Client: How can a nanobody grip a surface where small hydrophobic patches lie among polar and charged side chains? My target is single-stranded DNA-binding protein from Mycobacteriales.

Target: MYETHGTVVGTIITAPVTRSNSDGEEFLSFRMASTVRRRDFSTGDWRDGSTLYLTVTCRRRLMAGVAQSLAKGDPVMVTGEMQTSEYTSRDGTARSDLQLRATAIGPDLSRCTVTVERERRAAPDAVGDATAVPDADSLVA

Starting nanobody: DVQLVESGGGLVQPGGSLRLSCAASESIASILAIAWYRQGPGEQRELVAVILDSGKEIYADSVKGRFTISRDNAKNMVYLLMSNLRPEDTAVYYCNRGRRGPWGQGTQVTVSS

This is the structural model for those sequences.
Amino acid sequence: MYETHGTVVGTIITAPVTRSNSDGEEFLSFRMASTVRRRDFSTGDWRDGSTLYLTVTCRRRLMAGVAQSLAKGDPVMVTGEMQTSEYTSRDGTARSDLQLRATAIGPDLSRCTVTVERERRAAPDAVGDATAVPDADSLVA
Amino acid sequence: DVQLVESGGGLVQPGGSLRLSCAASESIASILAIAWYRQGPGEQRELVAVILDSGKEIYADSVKGRFTISRDNAKNMVYLLMSNLRPEDTAVYYCNRGRRGPWGQGTQVTVSS
Repeated sequence: MYETHGTVVGTIITAPVTRSNSDGEEFLSFRMASTVRRRDFSTGDWRDGSTLYLTVTCRRRLMAGVAQSLAKGDPVMVTGEMQTSEYTSRDGTARSDLQLRATAIGPDLSRCTVTVERERRAAPDAVGDATAVPDADSLVA
Repeated sequence: DVQLVESGGGLVQPGGSLRLSCAASESIASILAIAWYRQGPGEQRELVAVILDSGKEIYADSVKGRFTISRDNAKNMVYLLMSNLRPEDTAVYYCNRGRRGPWGQGTQVTVSS
């Protein structure tokens, strides 16, 4: 209903690691940074603006792809649900963090090249239509 | 760099089982993920299963419920136990830590009557 979806383009700045939530469900987590270039309205010059820092989380099949394909320093585009996460740091300080629960992650091909390992389609003896409308089709803009 | 060597392939009848082994040249305890891939005749290589450093297992839909990936950090081994094998599982199987690096020679699995 009020979910915020966003896409962030930037660089992975921490190595992906496995985490567990309070329900014991595992996910992969990494930090990324996105720095904008913007015009300084007072001087008219272009400069680096603010940096957006966020935690990206990945679940299910996305975990496998990220773990096998991406590392700290890689240029990426991530898309998914965004929210503020609140937690208490080790020293007892209340903190908040921008989080993105990724639905898709890909390399930013303006900054790299890649080789794609495609997956084989499911065997025909599987029940169901291989062209059935999956959640991914419903999300394509 | 970690070198990974596959073994344990062979000829098996449909419904049969095999266990593949992936031997690492050095410690795998800190490696985030090691995965099995396969390449069938005339096909592109595909991901079969991944095991994370936490022990979490992730499977392709085509093998879920039939294959089990495991890791033994003390022995620097990753295994793929394949059960209820089908002719479409026929492929050369590879293990890899991802990103880049040369693929090994793999191990052939043939499922045929």

Consultant: It has to fit the patches while offering partners to the polar groups it takes out of water. All structures and binding outcomes here are computed, not measured. Each step mutates the parent, meaning the best design so far.

Client: Start with L32→T in CDR1. The leucine rests against target P16, L28 and A67. Would this variant outcompete the parent?

Consultant: No, it is predicted to lose by a wide margin. No reliable binding pose emerges. Threonine is shorter and more polar, so it probably covers this hydrophobic patch poorly.

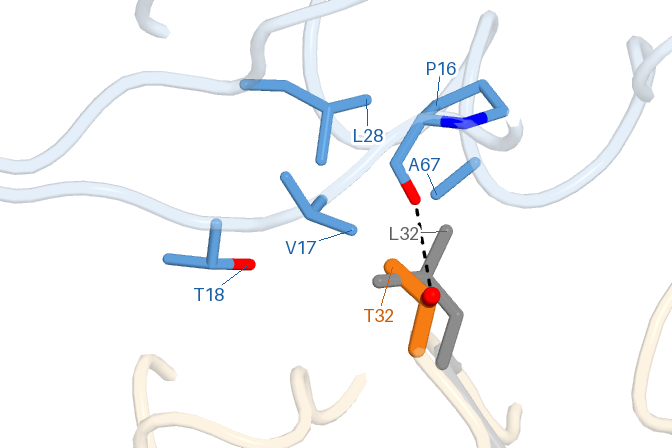
L32→T beside target P16, L28 and A67, with the old side chain gray, the new one orange and target residues blue. Each close-up shows one of several predicted models, with close polar atoms joined by dashes; a bond that most other predictions lack is treated as absent in the text.

Client: The neighboring alanine touches target A67. Does A33→N make a better or a worse binder?

Consultant: A far worse one, by prediction. The complex has no dependable arrangement, perhaps because a larger, polar amide cannot fit where the methyl group sits.

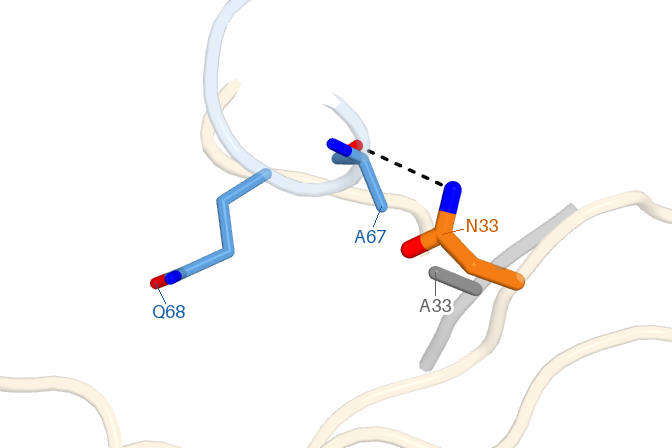
A33→N near target A67 and Q68.

Client: In CDR3, R99 makes a backbone hydrogen bond with target Q68, contacts S69, L70 and A71, and forms a salt bridge with D74. Following R99→G, how does binding compare?

Consultant: It is expected to be much weaker, and the pose becomes uncertain. Glycine removes the side chain and loosens the backbone, either of which could unsettle this loop.

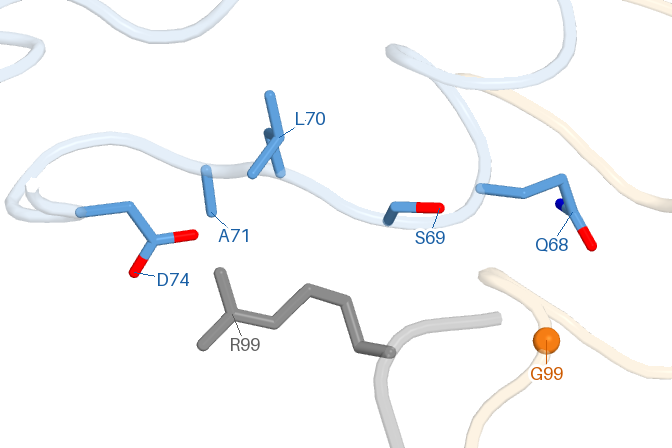
R99→G, laid onto the parent's pose, with target Q68, S69, L70, A71 and D74.

Client: Would L32→F, replacing the leucine against target P16, L28 and A67, outcompete the parent?

Consultant: No, it is predicted to fall far behind, with no trustworthy pose. Phenylalanine is hydrophobic too, so the trouble may be the size and shape of its rigid ring.

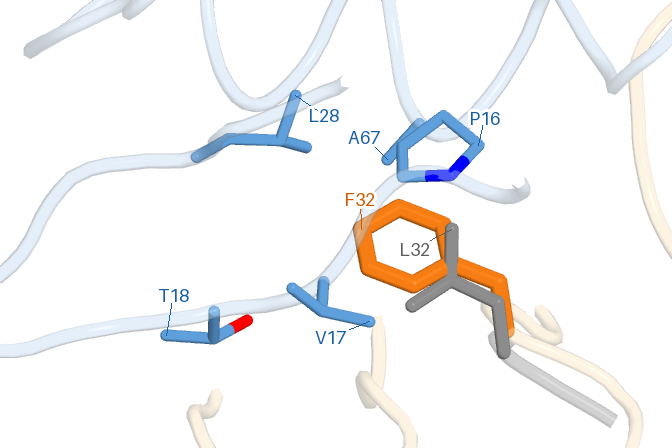
L32→F beside target P16, L28 and A67.

Client: In CDR2, S54 touches target T18 and hydrogen-bonds to E26. Is the binder better or worse with S54→R?

Consultant: Better, as modelled, so this becomes the parent. Arginine still touches target T18 and hydrogen-bonds to S20 instead, while binder L52 gains contact with target M63. Longer reach probably helps, as might a positive charge near target E26, although no salt bridge appears.

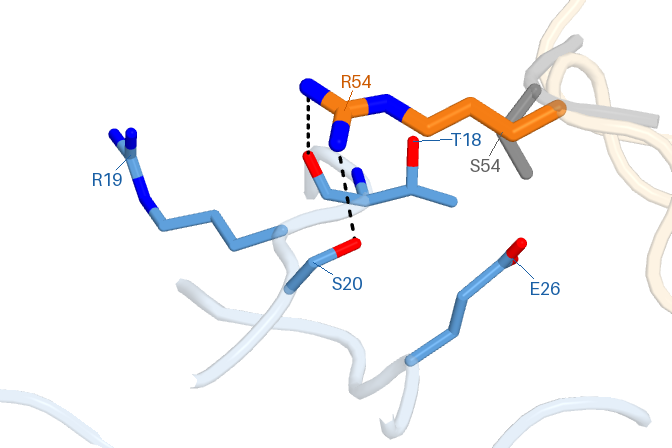
S54→R with target T18, R19, S20 and E26.

Client: In this parent, A33 touches target A67 and its backbone hydrogen-bonds to Q68. How does A33→N compare here?

Consultant: Predicted binding is again far worse, without a credible pose. The mutation in CDR2 seems to do nothing to relieve a tight fit here.

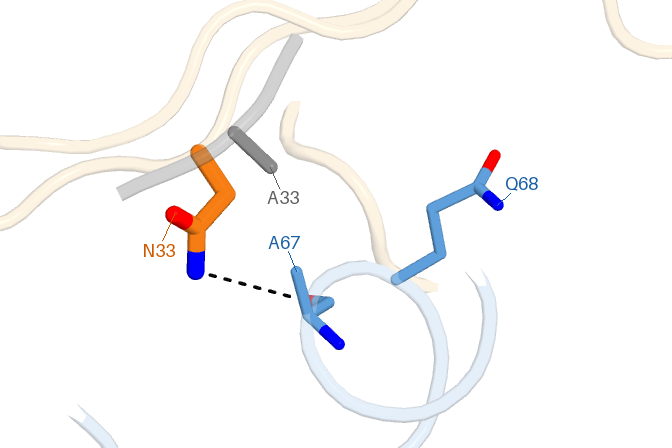
A33→N beside target A67 and Q68.

Client: Binder R54 lies against target T18 and hydrogen-bonds to S20. Would R54→K outcompete it?

Consultant: Plausibly not; they look evenly matched in the predictions, and arginine stays. Lysine lacks the bond to target S20 but touches T18 and bonds to its backbone. Either long, positive hydrogen-bond donor seems to serve.

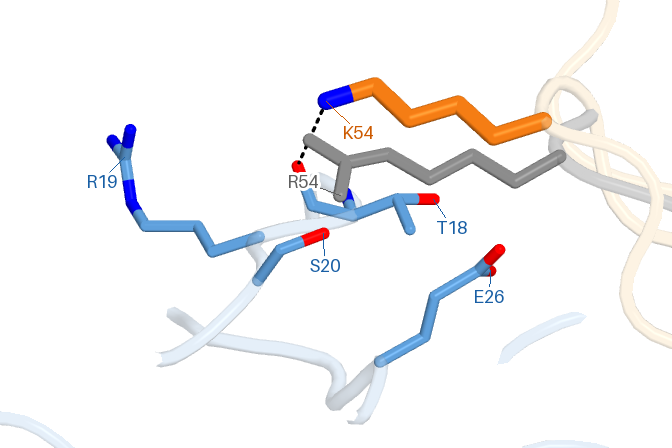
R54→K with target T18, R19, S20 and E26.

Client: N96 in CDR3 only grazes target Q68. Does N96→P help or hurt?

Consultant: It hurts predicted binding. Proline makes no lasting target contact, and binder R99 switches its salt bridge from target D74 to E117. Proline restricts the backbone and lacks an amide hydrogen, so it may reshape the loop.

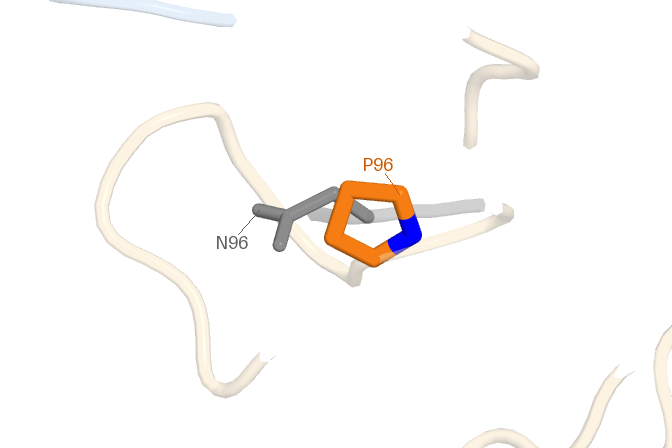
N96→P, with no target residue close enough to be drawn.

Client: Following R54→G, which replaces the arginine contacting target T18 and S20, how does the binder compare?

Consultant: It is computed to bind worse than the parent. Glycine merely brushes target E26, and the salt bridge from binder E43 to target R120 disappears. Losing the side chain's hold on the target strand is the likely cost.

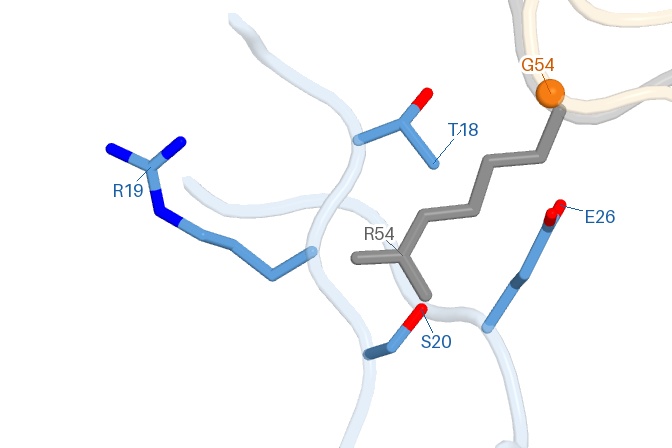
R54→G near target T18, R19, S20 and E26.

Client: I34 in CDR1 has only marginal contact with target Q68. Would I34→T beat the parent?

Consultant: No, it is expected to lose. Threonine has no consistent contact with the target, and the interface does not explain the result. The isoleucine might support the nanobody's own fold.

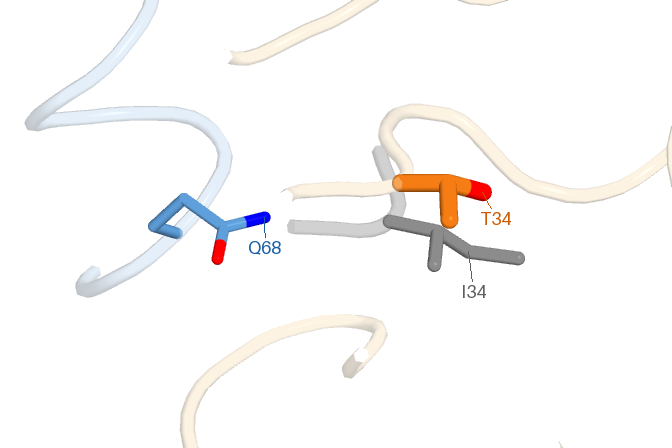
I34→T near target Q68.

Client: I58 in CDR2 sits against target R61, M63 and A64. Does I58→F give a better or a worse binder?

Consultant: A better one in the predictions, and it is carried forward with R54. The ring keeps those contacts and reaches target R60, while binder R54 gains contact with target E26. A broader face probably covers more of the methionine and the arginines' hydrocarbon stems.

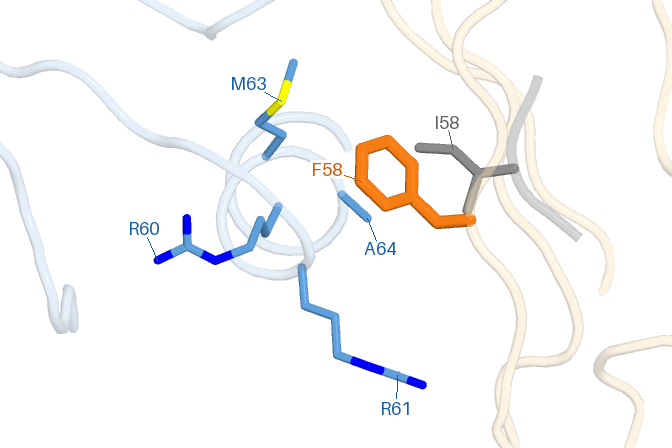
I58→F with target R60, R61, M63 and A64.

Client: Binder R99 now pairs backbones with target Q68, touches S69 and forms a salt bridge with D74. How does binding compare after R99→H?

Consultant: It is predicted to be comparable, so the parent stands. Histidine retains the target Q68 and S69 contacts without the salt bridge, suggesting that this charge pair is dispensable here.

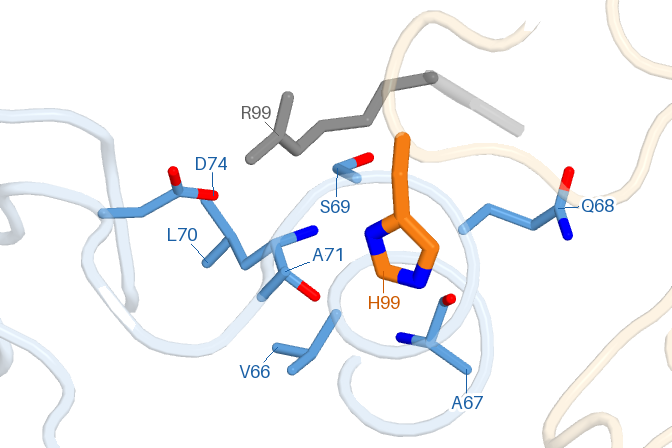
R99→H near target Q68, S69, L70, A71 and D74.

Client: Binder R54 now hydrogen-bonds to target S20 and to T18, including its backbone, and leans on T18 and E26. Would R54→F outcompete the parent?

Consultant: No, the prediction is that it loses. The ring still touches target T18 and E26 but makes no hydrogen bonds. Bulk alone apparently does not satisfy this polar surface.

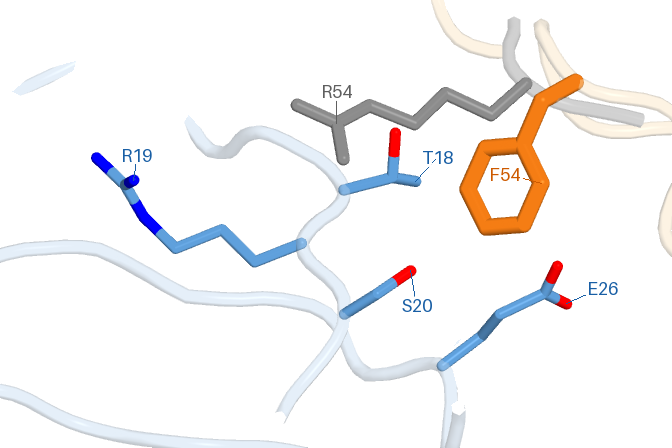
R54→F with target T18, R19, S20 and E26.

Client: Take that same arginine, against target T18, S20 and E26. Is R54→K better or worse with binder F58 present?

Consultant: Neither; modelled binding stays comparable, and R54 remains. Lysine again touches target T18 and bonds to its backbone, which supports the case for a long, positive donor.

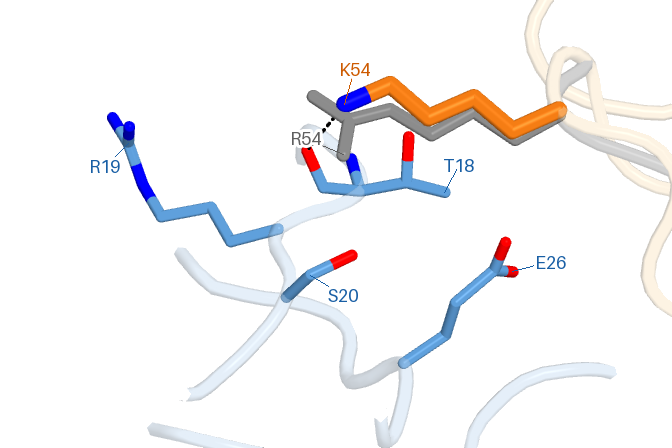
R54→K beside target T18, R19, S20 and E26.

Client: Binder L32 still contacts target P16, L28 and A67. Following L32→V, how does the binder compare?

Consultant: It is expected to bind worse. Valine only skims those residues and target T18. It is hydrophobic, but probably too short to fill the space.

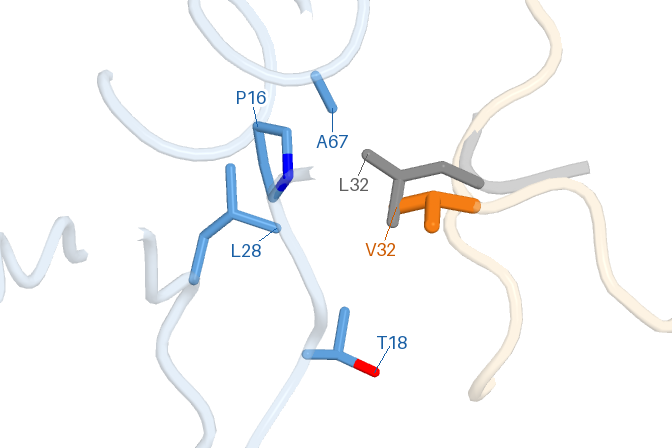
L32→V with target P16, T18, L28 and A67.

Client: Would L32→F, at that same target patch of P16, L28 and A67, outcompete the current parent?

Consultant: No, it is again predicted to lose heavily, with no convincing placement on the target. Alongside threonine and valine, this suggests a patch closely matched to leucine's shape.

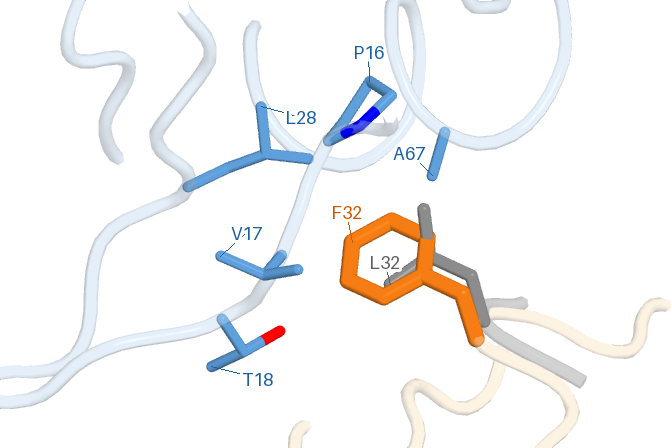
L32→F near target P16, L28 and A67.

Client: G98 in CDR3 hardly touches target Q68. Does G98→D make the binder better or worse?

Consultant: Better, by prediction, and it joins the parent. Aspartate settles against target Q68, as does binder L47. Binder R99 trades its salt bridge with target D74 for one with E117, and binder R100 hydrogen-bonds to the backbone of target S69. Binder A33 and A35 lose their packing against target A67 and Q68, respectively. The gain may come from this wider rearrangement as much as from aspartate's own contact.

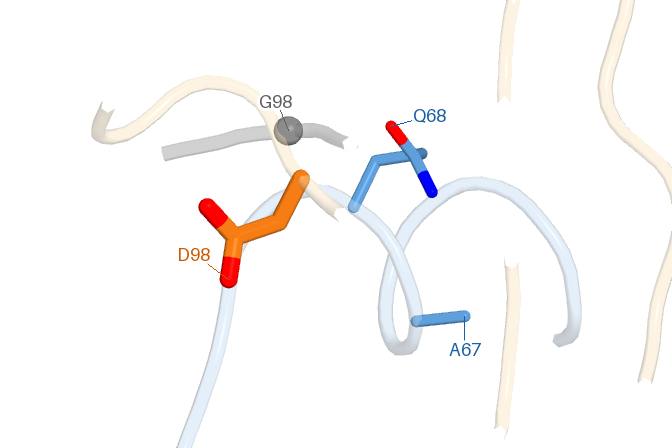
G98→D beside target A67 and Q68.

Client: Binder R99 now has its backbone bond to target Q68, touches S69, and both touches and pairs charges with E117. How does R99→N compare?

Consultant: Computed binding is far worse, so arginine stays. Asparagine keeps only the backbone bond. Binder L47 loses target Q68, although binder E46 gains a bond to the backbone of target R120. Given glycine and histidine, this position probably needs enough side chain to lie against target S69, though each comparison uses a different parent.

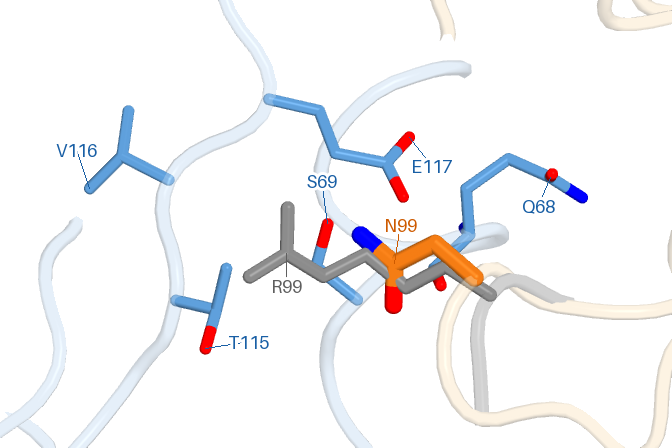
R99→N with target Q68, S69, T115, V116 and E117.

Client: Which design is best overall?

Consultant: The one carrying S54→R, I58→F and G98→D. It is predicted to bind far better than the start, with a confidently modelled interface.

Its sequence: DVQLVESGGGLVQPGGSLRLSCAASESIASILAIAWYRQGPGEQRELVAVILDRGKEFYADSVKGRFTISRDNAKNMVYLLMSNLRPEDTAVYYCNRDRRGPWGQGTQVTVSS

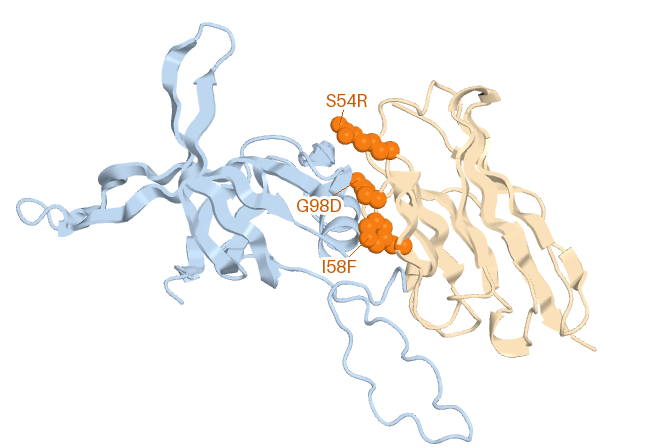
The whole complex, with the target pale blue, the binder pale orange and the side chains from S54→R, I58→F and G98→D as orange spheres.

Client: So what does this target want from a binder?

Consultant: The predictions favor fitted hydrophobic side chains at two binder positions: leucine at 32 against target P16, L28 and A67, and phenylalanine at 58 across target R60, R61, M63 and A64. At binder position 54 they favor arginine or lysine, donating hydrogen bonds around target T18.

Target Q68 is a hub, hydrogen-bonded by binder Y37 and the CDR3 backbone. There the predictions favor aspartate at binder position 98 and a sizeable residue at 99, with histidine matching arginine in a parent that lacks D98. Framework E43 and E46 form salt bridges with target R120, though no step tests their worth.

They disfavor threonine, valine or phenylalanine at binder position 32, asparagine at 33, glycine or phenylalanine at 54, and glycine or asparagine at 99. They also argue against I34→T and N96→P, even though the original residues scarcely meet the target.